Reshaping a nanobody's interface with a replication protein O domain

The target is a bacteriophage lambda Replication protein O N-terminal domain-containing protein from Alcaligenaceae, possibly shown as just one domain: MAKRDHRKGALQFRFVAIPVPVLESAEYRALPDSARSLLIDLLMQFSGKNNGRLCTSFVAMQRYGWTSKSKLERAKAALLQTPFILITRRGRPPNTSEWVGVTWFQLDYDRSMDLVPRDWPLNNFQTIESGSIDPNQGREKQFHHPRIRGDRTALPGAITPESGAIA

The starting binder is a 120-residue nanobody (VHH): EVQLVESGGGVVQPGGSLRLSCAASGFTISTVTMYWYRQAAGIERELIAAISNDGSTYYVDSVKGRFTISRDNSENTMYLQMNSLRAEDTGLYYCATYLRLGGGAVRKYWGQGTLVTVSS

Folding the sequences together gives this model.
């Protein structure tokens, strides 16, 4: 049964969007709980027009209930090891705060960023390039069915040259 | 250069135990999440366990309670203790990780795999 009509006449509310393939991925499943919370809190900052200017500073995150700088830094380190977020501007005290973007949205480019729009890895969670020779050579990546909630997990990996590296 | 080398595979009877090792070089394992995957014949590799940078662990349901992932940061080596092995655990076991070089997109690194055979 379609649920779209259930909202007719009801107040609309904002929601954060996370693709189901992200939630099913090895990278998400292996995240500590604090890093999952950080991802949600970063998505709370997304306005639709500010991807790439989301802030991870402790001052910014206190409004979401973060009370420990060290816990936040560990959560950020774990999340940055995933294809889900990317630093778009490195922090340089005292004048420059760090920015991140979420890779399933287009980049809302700002000229102060440390990358250019062509290097933005949109939907990077779907295709992760191998950095070494994959011992399972010859296997192609699984088709992702648009209507099916999940795909098979990690990309089997065709080796491609590294491109679009971020400085 | 990044390398991952698995070892410890072998032939074992059902109900037996094995301990797999993944020796890493070219990066520090305590700074990243490390993964174990398994590939049975004719099937794609599947994630079975992971250990994050803060030591948190993840297991798929089919191995939870039987397998234990751990690491020794001083030896830069990850382990998989496999207990109560079943015939369905037979396959190639790979360690893997993601590394972000130069702040760009992450890349996935694999070991060569170690064979585990559970047979009577």
């Amino acid at each position: 049964m379609a649920k779209r009509d259930h909202r007719k006449g009801a107040l609309q509310f904002r929601f954060v969007a996370i693709p189901v393939p992200v939630l099913e991925s090895a990278e998400y499943r292996a995240l500590p709980d604090s890093a999952r919370s950080l991802l949600i809190d970063l998505l709370m900052q997304f306005s639709g027009k500010n991807n790439g200017r989301l802030c991870t500073s402790f001052v910014a995150m206190q409004r979401y209930g973060w009370t420990s700088k060290s816990k936040l830094e560990r959560a950020k380190a774990a999340l940055l090891q995933t294809p889900f977020i990317l630093i778009t501007r490195r922090g340089r005290p005292p004048n420059t705060s760090e920015w991140v973007g979420v890779t399933w949205f287009q980049l809302d480019y700002d000229r102060s960023m440390d990358l250019v729009p062509r290097d933005w890895p949109l939907n990077n969670f779907q295709t992760i390039e191998s950095g070494s020779i994959d011992p399972n050579q010859g296997r192609e990546k699984q088709f992702h069915h648009p209507r099916i909630r999940g795909d098979r997990t990690a990309l089997p990996g065709a080796i491609t040259p590294e491109s679009g590296a971020i400085a | 250069e990044v390398q991952l080398v698995e070892s410890g595979g072998g032939v074992v009877q059902p109900g037996g135990s094995l301990r797999l090792s993944c020796a890493a070089s070219g990066f520090t394992i305590s700074t990243v999440t490390m993964y174990w995957y398994r590939q049975a014949a004719g099937i794609e590799r599947e994630l079975i366990a992971a250990i994050s940078n803060d030591g948190s662990t993840y297991y798929v349901d089919s191995v939870k309670g039987r397998f234990t992932i751990s690491r020794d940061n001083s030896e830069n080596t990850m382990y998989l203790q496999m207990n109560s092995l079943r015939a369905e655990d037979t396959g190639l076991y790979y360690c893997a990780t993601y590394l972000r070089l130069g702040g760009g997109a992450v890349r996935k690194y694999w070991g060569q795999g170690t064979l585990v055979t559970v047979s009577s």

The site includes a target helix carrying A26, E27, R29 and A30, followed by a loop at P32. A second helix carries A78, L80 and Q81 and leads into T82 and P83, while a mostly loop stretch runs from I128 to N136. The binder's CDR1 and CDR2 loops face the helices, CDR3 spans the helices and the long stretch, and framework residues cover that stretch's end. Numbering is sequential along each chain and follows no antibody scheme.

Nothing is measured in a lab: the structures are computed, and each effect is judged by how the predicted interface scores. Every step modifies the best design so far, called the reference, which is initially the starting binder.

Step 1. S52L, in CDR2, is inferior by the score and is dropped. Leucine rests against target P32 just as serine does, but the binder shifts. Binder N53 leaves target A78, D54 leaves target P32 and V106 leaves target T82, although Y37 gains target A26. The larger side chain probably pushes its CDR2 neighbours off the surface.

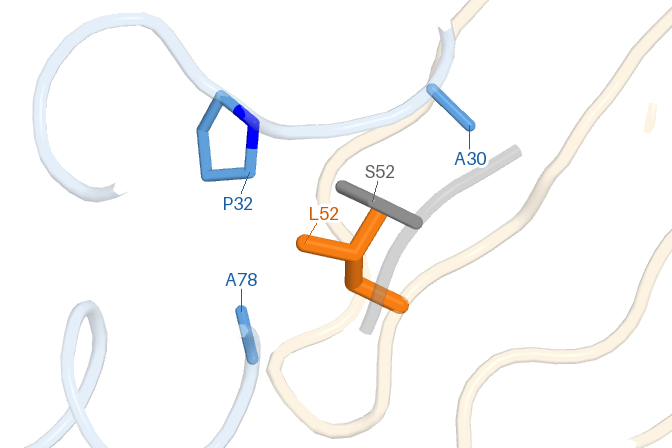
S52L near target A30, P32 and A78, with the old side chain in gray, the new one in orange and target residues in blue. Only one of the repeated predictions is pictured each time, with dashes for its possible hydrogen bonds; the description keeps to bonds found in a majority of the models.

Step 2. R107L, in CDR3, performs about the same in silico, so the reference stands. Arginine lies along target E129, S130 and G131 and forms a salt bridge with E129. Leucine lies along the same residues without the charge, and binder V106 loses target T82. The salt bridge therefore seems dispensable in this design.

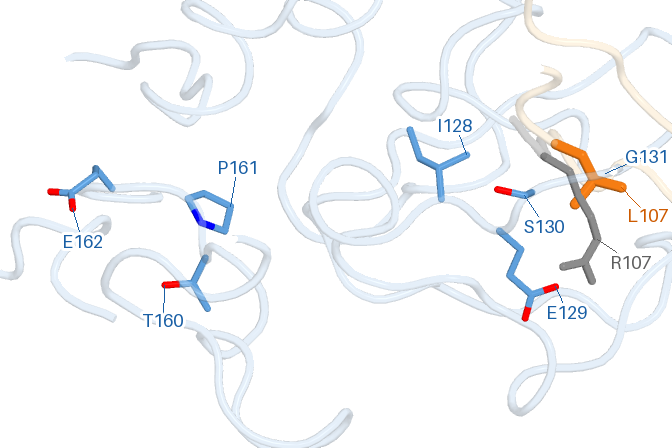
R107L beside target I128, E129, S130 and G131.

Step 3. A50V+L101R is predicted to diminish binding greatly, and neither replacement is kept. In the reference, A50 of CDR2 only grazes target A30, and L101 of CDR3 has no consistent partner. The variant cannot be placed reliably on the target. Valine may crowd the helix, or the new charge may disturb CDR3, but the two effects cannot be separated.

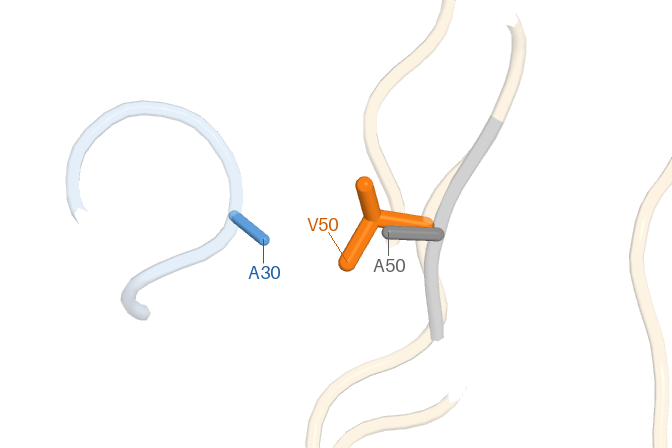
A50V near target A30, with the variant laid onto the earlier design's pose.

Step 4. A105L+R107K, both in CDR3, outperforms the reference in silico and takes its place. Alanine only brushes target P121 and N124, whereas leucine settles against target L86 and P121, nonpolar partners that suit it. Lysine retains target G131 but gives up arginine's other contacts, including the salt bridge. The binder shifts, and its V106 leaves target T82. Added hydrophobic contact is a plausible cause of the gain, though neither replacement is tested alone.

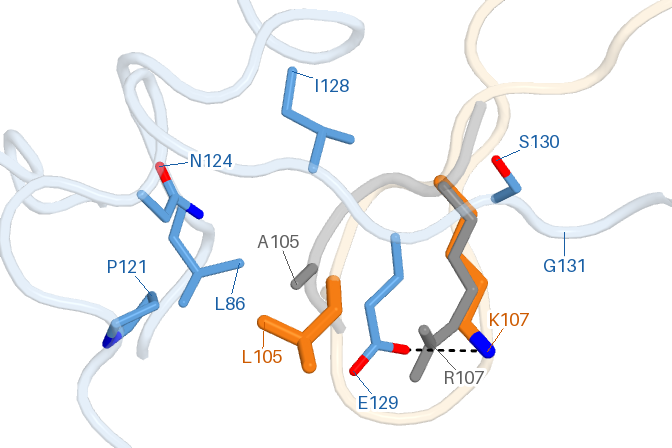
A105L+R107K with target L86, P121, N124 and I128 through G131.

Step 5. Y35N+Y98W is far inferior by the score, so both tyrosines stay. Y35 of CDR1 sits against target A30, while Y98 of CDR3 hydrogen-bonds to target E27 and leans on E27 and I128. The variant yields no trustworthy arrangement. Asparagine removes an aromatic surface, and tryptophan adds bulk while removing a hydroxyl, so either could be responsible.

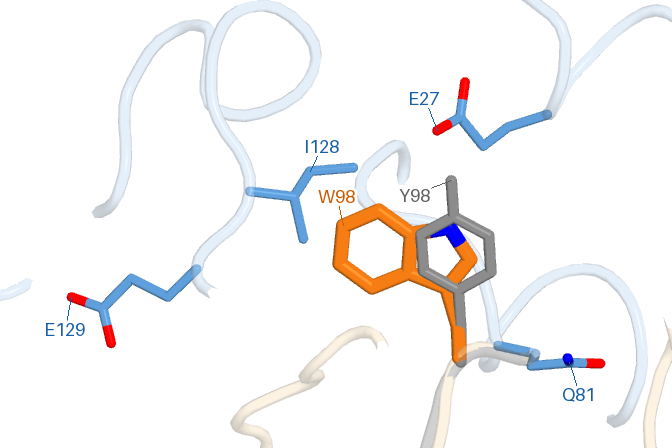
Y98W among target E27, Q81, I128 and E129, with the variant laid onto the earlier design's pose.

Step 6. S56V+R100V underperforms badly in silico and is discarded. S56 of CDR2 hardly reaches target P32, but R100 of CDR3 rests on target L80 and hydrogen-bonds to the target backbone at L80 and I85. Valine's side chain cannot make such bonds. That is a likely explanation, although the replacements come together and the variant's placement is uncertain.

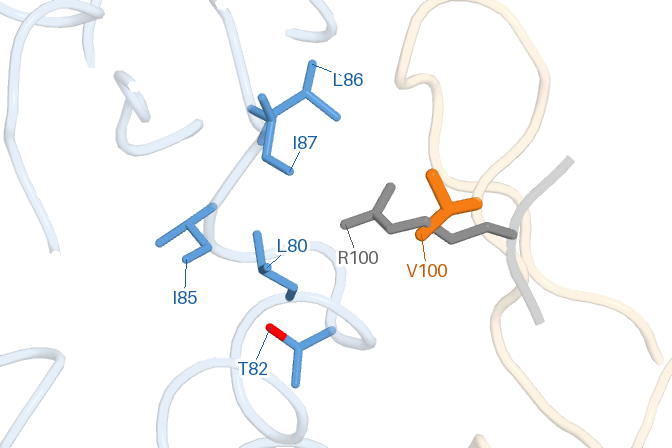
R100V near target L80, T82, I85, L86 and I87.

Step 7. Y109T, in CDR3, is predicted to diminish binding sharply, and tyrosine is retained. Y109 covers target G131 and S132, while threonine finds no lasting contact. As the binder moves, its R45 loses target N136, R100 loses its bond to target I85 and K107 loses target G131, though Y98 gains target P83. A broad ring can lie close against glycine, and here it may steady the surrounding interface.

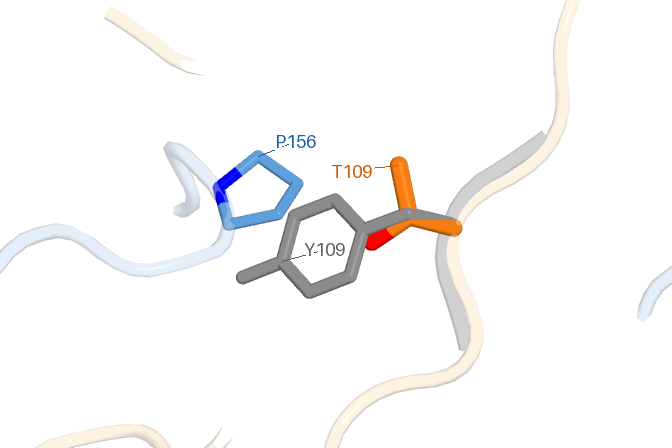
Y109T with target P156, the old binder laid onto the new pose.

Step 8. With K108D, in CDR3, the design is far inferior by the score and is set aside. Lysine touches target I128, and its backbone hydrogen-bonds to the backbone of target E129 and G131. No dependable pose emerges with aspartate. A short, negative side chain may be unwelcome near the target's acidic E27 and E129.

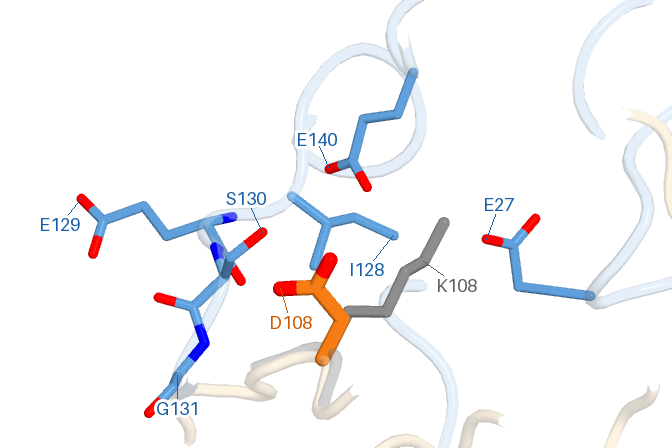
K108D near target E27, I128 through G131 and E140, with the variant laid onto the earlier design's pose.

Step 9. K108H underperforms in silico, so lysine remains. Histidine preserves the backbone bonds to target E129 and G131 but loses target I128, and in the shifted pose binder Y109 leaves target S132. The side chain thus appears to matter even when the backbone pairing survives. Mostly neutral histidine costs less than aspartate, which fits a preference for a long, positive residue.

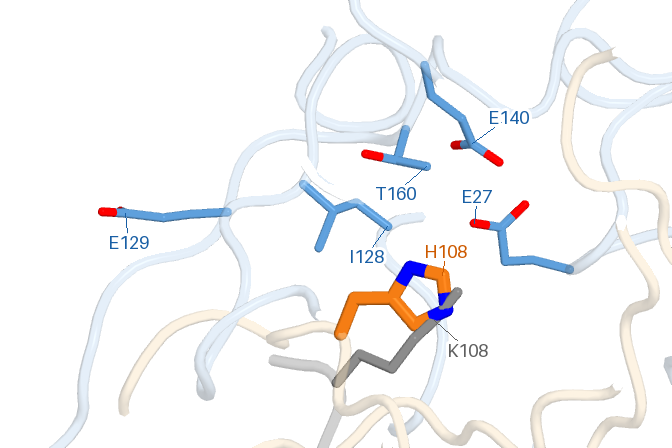
K108H near target E27, I128, E129 and E140.

Step 10. S52F is predicted to diminish binding severely and is not carried forward. Serine fits against target P32, whereas the phenylalanine variant has no reliable placement. Taken with the leucine of step 1, this suggests that position 52 has little room for bulk, even though aromatic rings often pair well with proline.

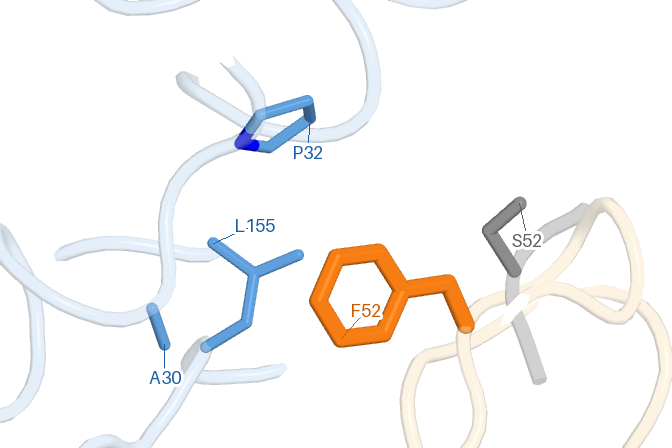
S52F beside target A30, P32 and L155.

Step 11. K107M proves far inferior by the score, leaving the reference unchanged. Lysine touches target G131, but methionine holds no steady contact. The binder shifts, its R100 loses the bond to target I85, and its V106 leaves target P83. Losing touch with the loop may matter more than losing charge, since the leucine of step 2 stays in contact and is tolerated. The contacts do not explain why methionine behaves differently.

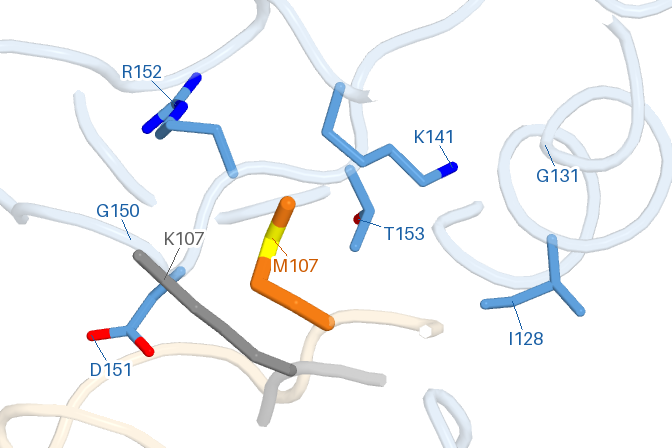
K107M with target I128, G131, K141 and G150 through T153.

Step 12. T33I, in CDR1, is predicted to boost binding and gives the new reference. Threonine scarcely meets target A30. In an adjusted pose, isoleucine nestles against target A30, L31 and Q81, and its backbone hydrogen-bonds to Q81. It keeps threonine's branched shape but is longer and nonpolar, which probably helps it bridge the two helical regions.

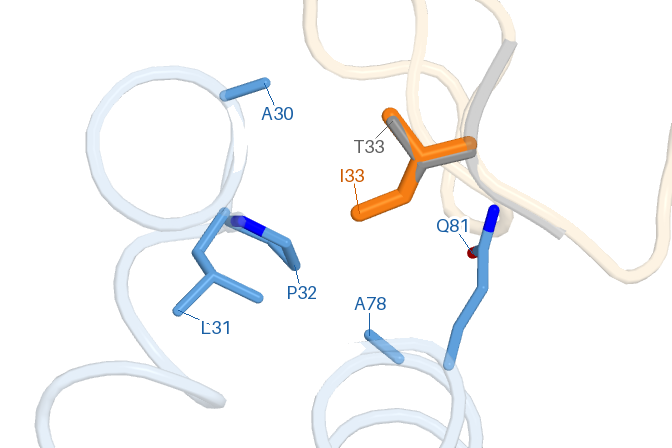
T33I among target A30, L31, P32, A78 and Q81.

Step 13. N53Y+Y109Q underperforms by a wide margin in silico and is dropped. In the reference, N53 of CDR2 hydrogen-bonds to the backbone of target R74, and Y109 lies on target G131. The variant cannot be positioned with confidence. Removing the ring at 109 is already costly in step 7 and could suffice here, so the effect of tyrosine at 53 remains unknown.

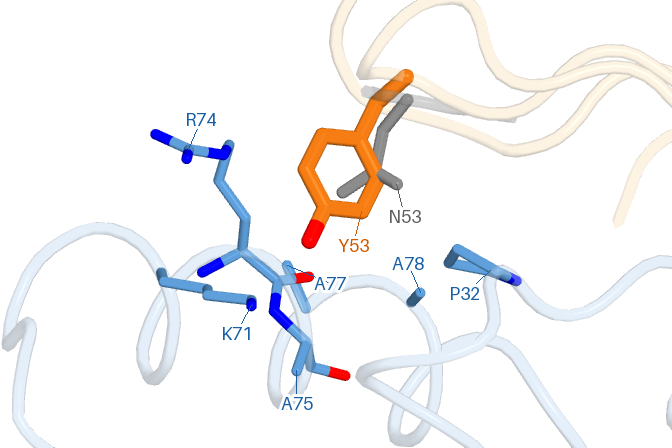
N53Y near target P32, R74, A77 and A78, with the variant laid onto the earlier design's pose.

Step 14. I33N+K107N is far inferior by the score, and the reference holds. N33 trades isoleucine's contacts with target A30, L31 and Q81 for a hydrogen bond to the backbone of target A78. N107 lets go of target S130 and G131. The shifted binder gains contacts elsewhere, including a salt bridge from K108 to target E27, but framework Q39, R45 and Y94 lose interactions with target N136, D134 and P135, respectively. The new polar bonds apparently cannot offset these losses, and either replacement may contribute.

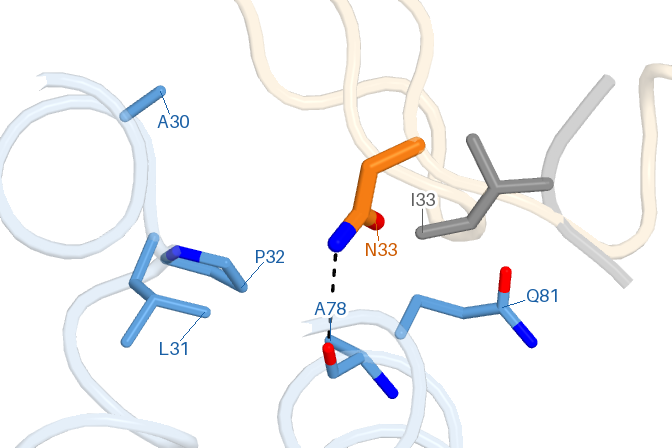
I33N among target A30, L31, P32, A78 and Q81.

Step 15. V32R+V106L is superior by the score and becomes the reference. In CDR1, arginine rests on target Q81 as valine does. In CDR3, valine touches only target P83, while the longer leucine spans Q81, T82 and P83. The pose changes: binder T31 gains a backbone hydrogen bond to target Q81, N53 meets target A78, and K108 forms a salt bridge with target E27. In exchange, binder I33 leaves target L31, and T97 and Y98 lose hydrogen bonds to target Q81. Leucine's wider reach may help, but its share of the gain is not isolated.

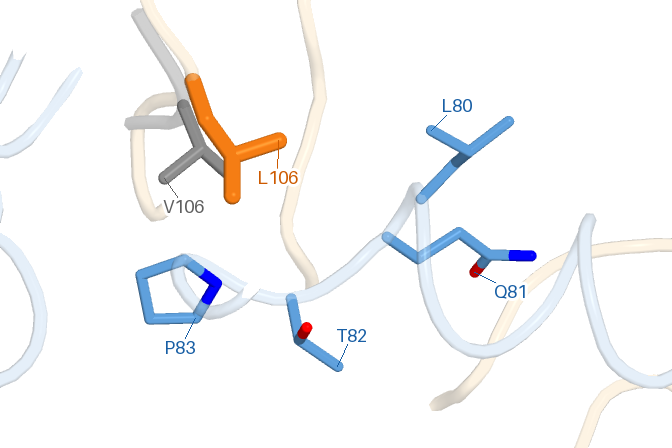
V106L beside target L80, Q81, T82 and P83, the old binder laid onto the new pose.

Step 16. I33S is predicted to diminish binding greatly, so isoleucine stays. Serine keeps the backbone hydrogen bond to target Q81 but loses isoleucine's packing against target A78 and Q81. The binder shifts, its Y58 gains target A30, and its K108 loses the salt bridge to target E27. Together with the threonine and asparagine results, this points to nonpolar bulk as the useful feature at position 33.

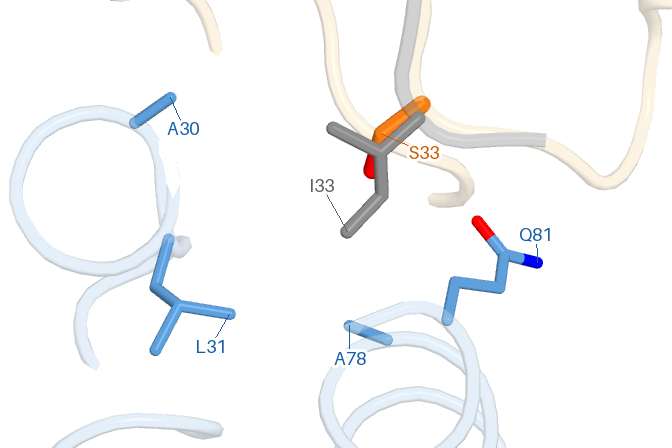
I33S among target A30, L31, A78 and Q81.

The best design overall comes from step 15 and carries V32R+T33I+A105L+V106L+R107K. It is far superior to the start by the score, and its interface is predicted with confidence. Its sequence is: EVQLVESGGGVVQPGGSLRLSCAASGFTISTRIMYWYRQAAGIERELIAAISNDGSTYYVDSVKGRFTISRDNSENTMYLQMNSLRAEDTGLYYCATYLRLGGGLLKKYWGQGTLVTVSS

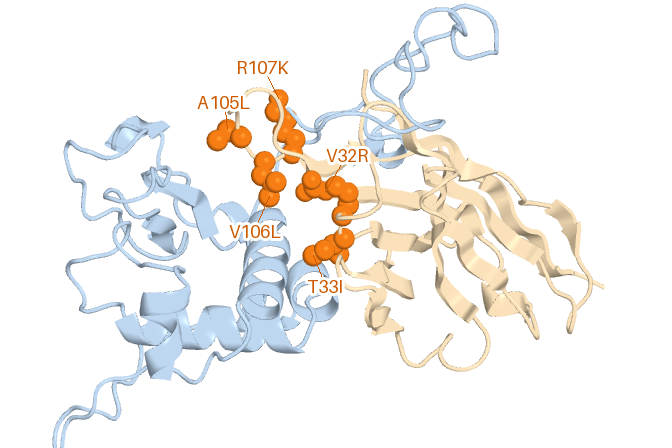
The whole final complex, with the target in pale blue, the binder in pale orange and side chains that differ from the start as orange spheres.

Against the target's helices, the predictions favor nonpolar side chains of moderate size. The clearest case is binder I33 on target A78 and Q81. Leucines at binder positions 105 and 106 are favored only as members of paired replacements, and only L106, on target Q81 through P83, is among the final contacts. Binder Y35 on target A30 and Y98 on target E27 and I128 seem worth preserving, as does R100, although each is changed only in a pair and R100's early bonds are absent from the final interface.

Along the target's long loop, the predictions favor lysine at binder position 108, pairing its backbone with target E129 and G131 and its charge with target E27. They also favor tyrosine at 109 and a residue at 107, such as lysine, that stays against target G131. Framework Q39, R45, Y94 and W110 complete the modelled interface at target D134 through N136. The changes to avoid in the binder, by these predictions, are bulk at 52, small polar residues at 33, methionine at 107, aspartate or histidine at 108, and loss of the ring at 109.